# A nanobody against an ABM domain-containing protein

The target is an ABM domain-containing protein from the Terrabacteria group.

Target sequence: MPFMIRFDQGTVTVEQYHAINQGLEDAGQGNPVGREYHVGYIEDDGRLSVVDIWDSMENFETFGETLLPVLEAVGADAGEPRILPVDNIILGQ

Starting nanobody, numbered sequentially along the chain: EVQLVESGGGLVQAGESLRLSCAASGSTRYISEYGWYRQPPGKQREGVAAIRLWVRLTYAESVKGRFAISKANAKNTVYLQMNSLRPEDTAVYYCKVRRSLRDYWGQGTQVTVSS

All structures and binding outcomes here are computed, not measured.

## Along the helix from Glu61 to Glu72

With Y30R, in CDR1, the binder's predicted hold on the target loosens. Tyr30 lies against the target's Leu71, Glu72 and Ala76 and hydrogen-bonds to the Ala76 backbone. Arginine might seem a good partner for Glu72, but the variant cannot be placed reliably on the target. Presumably this partly hydrophobic spot needs the tyrosine's ring, its hydroxyl or both.

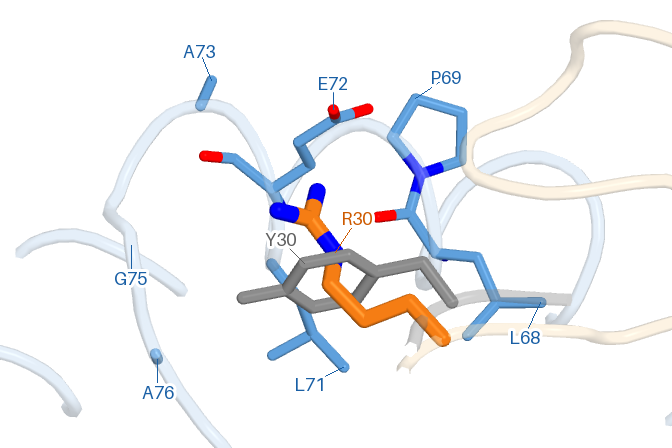
Y30R laid onto the earlier pose near the target's Leu71, Glu72 and Ala76, with the old side chain gray, the new one orange and target residues blue. Only one of the repeated predictions is pictured each time, with dashes for its possible hydrogen bonds; the discussion ignores those that don't recur across predictions.

The CDR2 pair L53M and T58I improves predicted affinity over the starting design, and this variant becomes the incumbent. Met53 covers the same target residues as the leucine: Glu61, Gly64, Glu65 and Leu68. Position 58 has no lasting contact either way. Nearby, the binder's Arg52 gains a salt bridge to the target's Glu61, and its Trp54 trades packing against Glu80 for a hydrogen bond. Flexible methionine may let the loop settle better, but this variant cannot separate the two mutations.

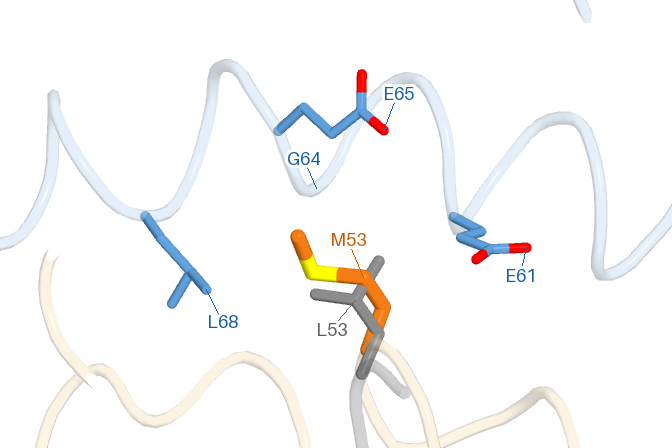
L53M beside the target's Glu61, Gly64, Glu65 and Leu68.

Against the incumbent, S100N in CDR3 is predicted to bind worse. Asparagine keeps the serine's hydrogen bond to the target's Glu72, and the differences lie elsewhere. The binder's Tyr30 and Met53 pick up contacts, but Arg52 and Met53 lose the target's Glu65, and Trp54 loses its hydrogen bond to Glu80. This mixed exchange offers no clear cause.

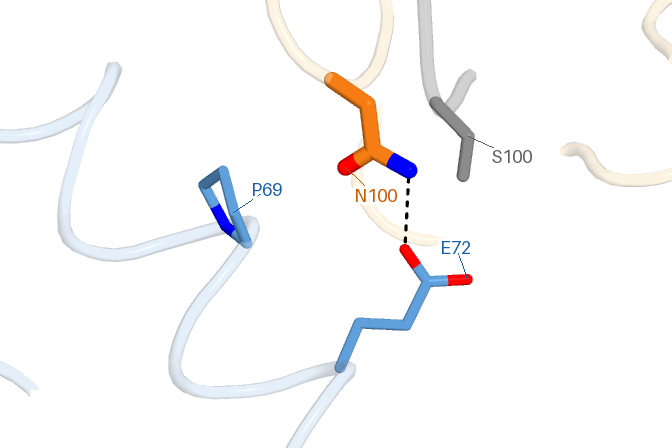
S100N with the target's Pro69 and Glu72.

After Y30I, the target is expected to be bound far worse than by the incumbent. The tyrosine's contacts with the target's Leu71, Glu72 and Ala76 backbone give way to a model with no trustworthy pose. Isoleucine is hydrophobic, but it is short, branched and has no side-chain hydrogen-bond donor. Taken with the arginine result, this suggests that the site wants a flat ring with a polar tip.

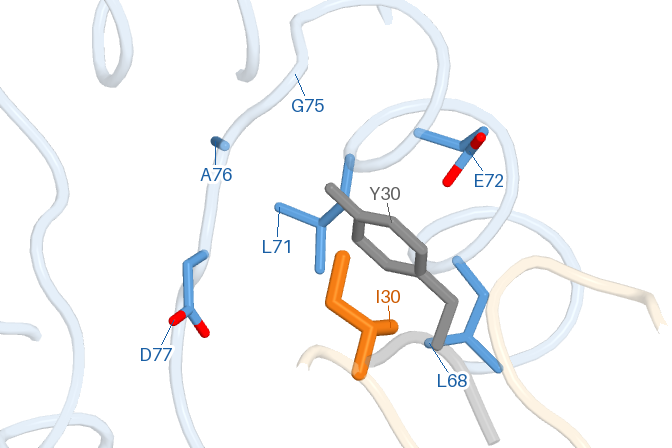
Y30I near the target's Leu68, Leu71, Glu72 and Ala76.

With R99K, in CDR3, the modelled grip tightens, and the mutation is carried forward. Lysine preserves the salt bridge to the target's Glu72. The binder's Tyr30 adds contacts with Leu68 and the Ala78 backbone, and its Ser32 hydrogen-bonds to Glu65. Meanwhile its Arg52 and Met53 let go of Glu65, and Arg29 loses packing against Asp77. The smaller charged group may allow better seating, although several of these shifts also accompanied S100N and so cannot explain the gain alone.

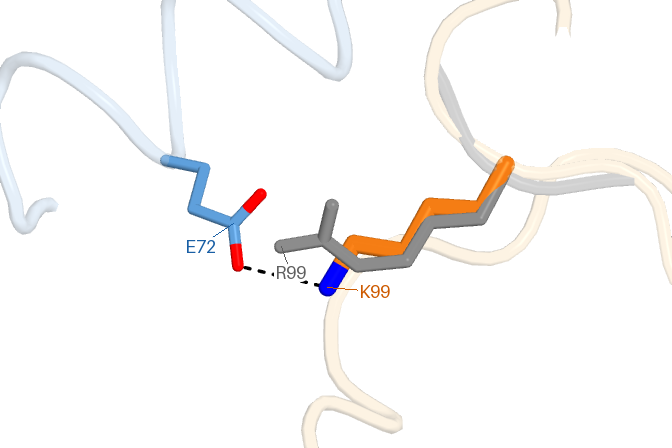
R99K beside the target's Glu72, with the old binder laid onto the new pose.

## CDR2, between the strands and the helix

W54Q leaves predicted affinity about level with the incumbent, which stays. Trp54 spans the target's Phe7, Leu68, Glu80 and Pro81. Glutamine keeps only the Glu80 contact but adds a hydrogen bond to the Gly79 backbone. The binder's Val55 now reaches Pro81, while its Tyr30 loses the bond to Ala78. The new contacts apparently offset the lost ones, so even a well-packed tryptophan can be replaceable.

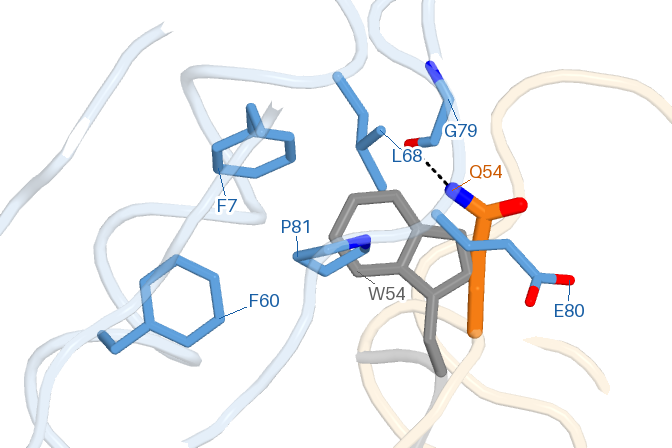
W54Q among the target's Phe7, Leu68, Gly79, Glu80 and Pro81.

Compared with the incumbent, R52F binds worse in the prediction. Arg52 rests against the target's Glu61 and forms a salt bridge with it, whereas phenylalanine only grazes that residue. The binder's Trp54 gains contact with Phe60, but a neutral ring is probably a poor exchange for a long cation beside a carboxylate.

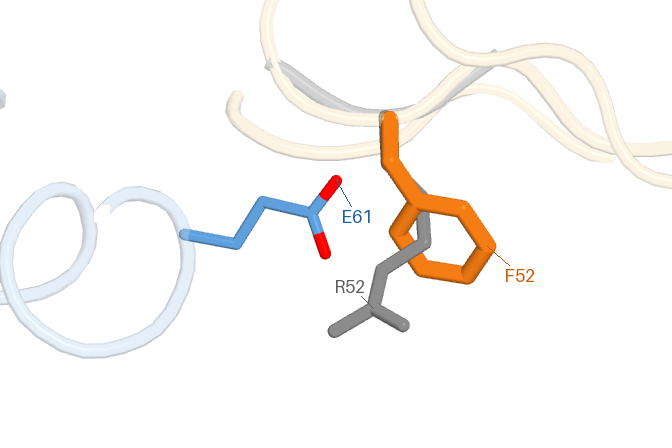
R52F next to the target's Glu61.

## CDR3, from Glu65 to Pro69

Following R98H, the target should be bound less well than by the incumbent, according to the model. Arg98 forms a salt bridge with the target's Glu65. Histidine, shorter and mostly uncharged at neutral pH, hardly reaches it, and the binder's Ser32 loses its hydrogen bond to the same glutamate. Both length and charge seem to matter here.

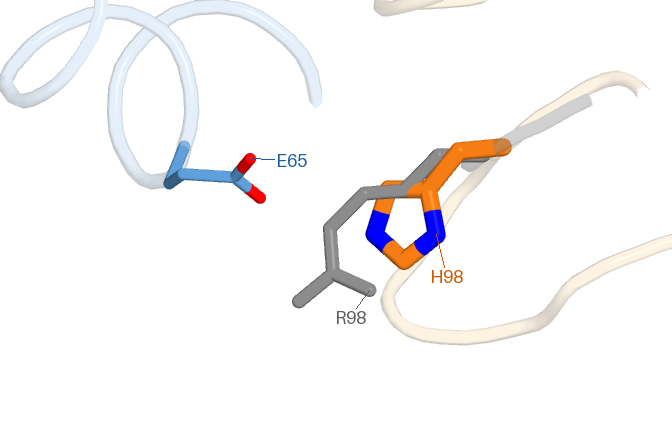
R98H next to the target's Glu65.

With L101R, the binder's computed hold tightens, giving a new incumbent. Leu101 simply leans on the target's Glu65. Arginine keeps that contact and adds a hydrogen bond to Thr66. Its aliphatic stem can do the leucine's job, while its positive tip plausibly suits this acidic helix.

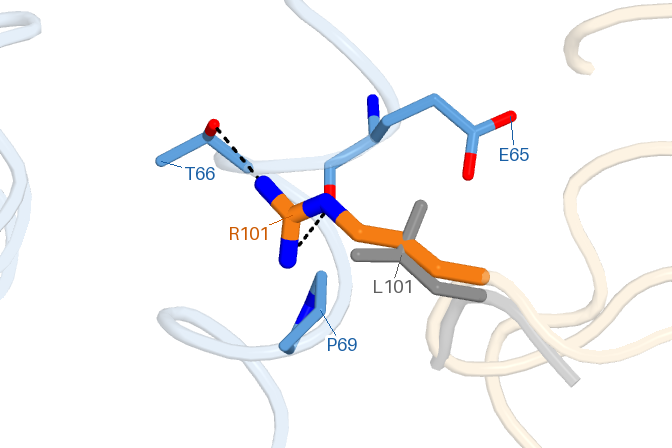
L101R with the target's Glu65, Thr66 and Pro69.

S100N, on this newer background, makes no real difference to predicted affinity and is not kept. Ser100 now merely brushes the target's Pro69, and asparagine sits more fully against it to no evident benefit. The same mutation was unfavorable earlier, so its effect appears to depend on the surrounding residues.

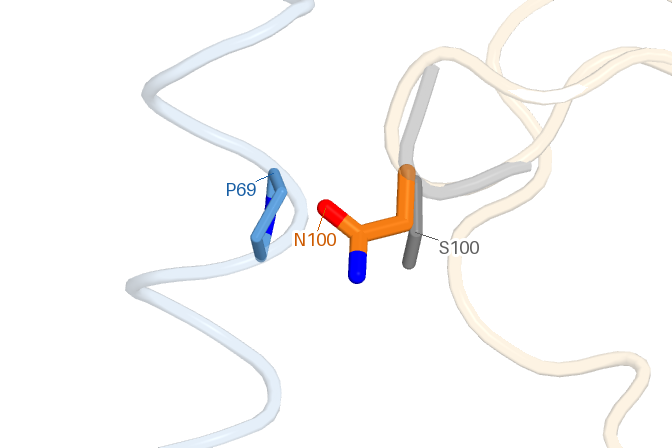
S100N beside the target's Pro69.

## The flanks of CDR1 and CDR2

Relative to the incumbent, R29K with S100N is predicted to bind about equally well, and neither is adopted. In CDR1, Lys29 retains the arginine's salt bridge to the target's Asp77, while Asn100 again meets Pro69. Since S100N alone is neutral on this background, either positive side chain seems to serve at position 29.

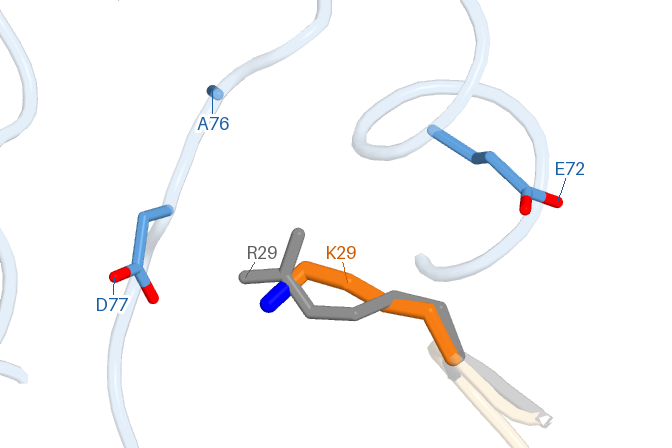
R29K near the target's Glu72, Ala76 and Asp77.

After V55G with S100N, weaker binding is expected than with the incumbent. In CDR2, Val55 touches the target's strand residue Ile83, and glycine makes no stable contact. The binder's Met53 trades Phe60 for Glu65, its Trp54 trades Glu80 for Phe60, and its Tyr30 loses the Ala78 bond. Asn100 contacts Pro69 just as in the neutral variants, which points to V55G. Glycine removes a hydrophobic contact and may also make the loop too flexible.

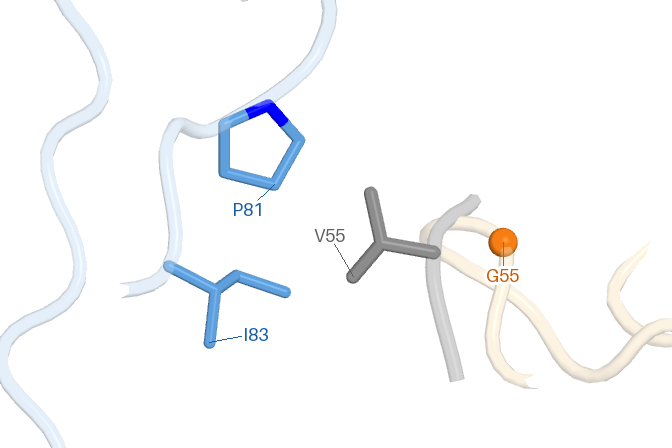
V55G by the target's Pro81 and Ile83.

With S27Y and R52H together, the predicted hold loosens. Position 27, in CDR1, stays clear of the target with either side chain, and His52 lies against the target's Glu61 as the arginine does. Elsewhere, the binder's Tyr30 loses Leu68 and Ala78, and its Ser32 loses Glu65, while Arg29, Tyr34 and Met53 gain contacts with Asp77, Glu80 and Glu65, respectively. Losing the charge at position 52 would fit the phenylalanine result, but either mutation could be responsible.

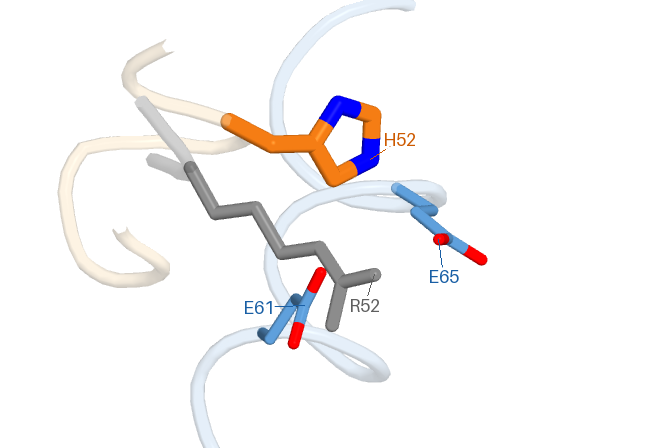
R52H with the target's Glu61 and Glu65.

## The helical face around Gly64 and Leu68

S32N, in CDR1, raises predicted affinity above the incumbent's and is carried forward. Ser32 hydrogen-bonds to the target's Glu65. Asparagine instead bonds to the Gly64 backbone and nestles against Leu68. Glycine leaves the helix backbone accessible, and the slightly longer amide appears to exploit that opening while adding some packing.

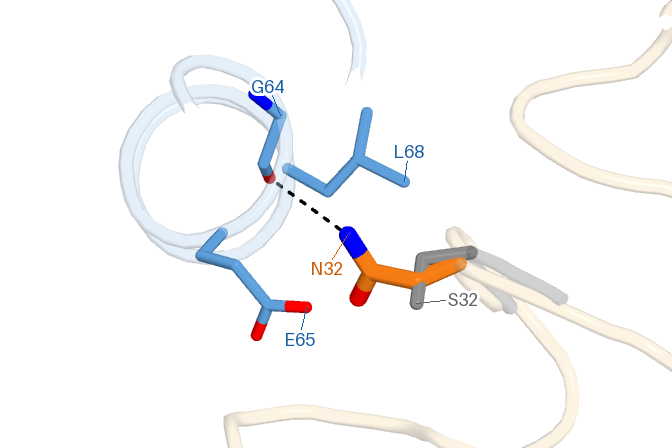
S32N among the target's Gly64, Glu65 and Leu68.

Set against the new incumbent, M53L is predicted to bind worse. Met53 lies across the target's Phe60, Glu61, Gly64 and Leu68, and leucine keeps all but Gly64. Leucine did reach Gly64 in the starting design, so the lost contact may be only part of the story. Still, this reversal leaves the binder's Ile58 in place and so isolates a preference for methionine, whose unbranched chain probably follows the helix more closely.

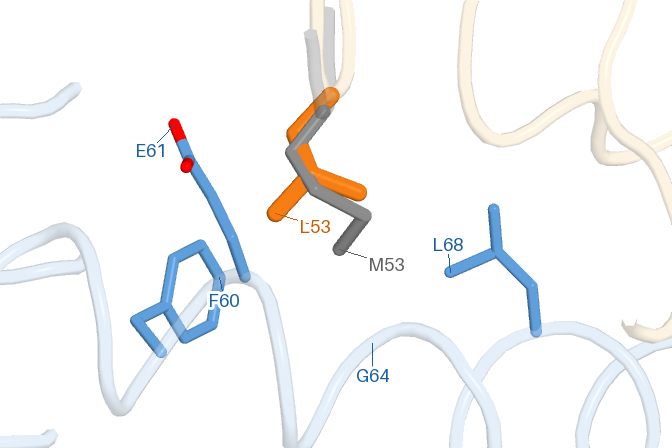
M53L against the target's Phe60, Glu61, Gly64 and Leu68.

Following S100W, the target is expected to be bound far worse than by the incumbent. Ser100 only skims the target's Pro69, and with tryptophan no dependable pose emerges. Asparagine can be accommodated here, so the likeliest reading is that the bulky indole crowds the helix or distorts CDR3.

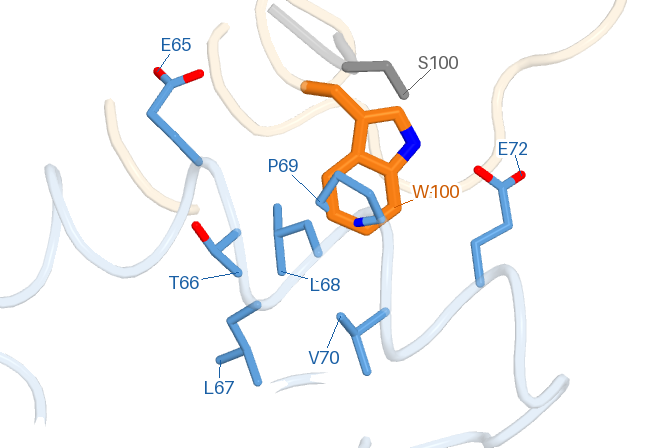
S100W laid onto the earlier pose beside the target's Glu65, Thr66, Pro69 and Glu72.

## The whole interface

The best design carries S32N, L53M, T58I, R99K and L101R. It is predicted to bind far better than the starting nanobody, with a confidently modelled interface.

Final sequence: EVQLVESGGGLVQAGESLRLSCAASGSTRYINEYGWYRQPPGKQREGVAAIRMWVRLIYAESVKGRFAISKANAKNTVYLQMNSLRPEDTAVYYCKVRKSRRDYWGQGTQVTVSS

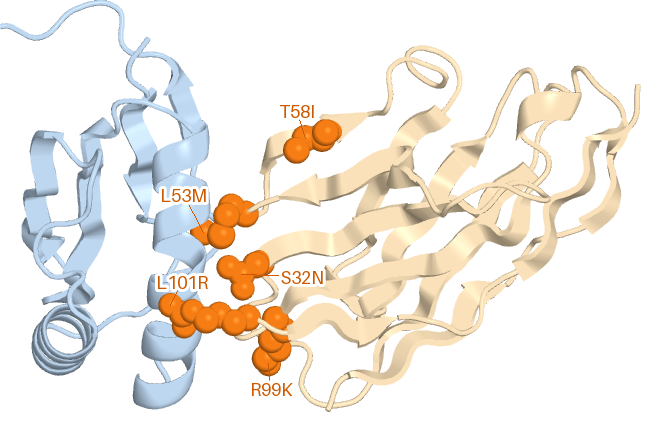
The final complex, with the target pale blue, the binder pale orange and the side chains that differ from the start as orange spheres.

The predictions favor a binder that meets this target's acidic residues with long, positive side chains. The binder's Arg52 and Arg56 pair with Glu61, Arg98 with Glu65, and Lys99 with Glu72, while Arg101 reaches Glu65 and Thr66. Either arginine or lysine serves at position 29, opposite Asp77. The binder's Arg56 also engages Glu58, and its framework Lys71 and Asn73 meet Glu80, though these positions were never varied.

Between the charges, the models favor a close fit around the target's Leu68: tyrosine at binder position 30 and asparagine at 32, both bonding to the target's backbone, and methionine at 53. A hydrophobic side chain such as valine suits position 55, against Ile83, while position 54 accepts tryptophan or glutamine. The predictions argue against replacing Tyr30, exchanging Arg52 or Arg98 for a largely neutral ring, reducing Val55 to glycine, or putting a bulky residue at position 100.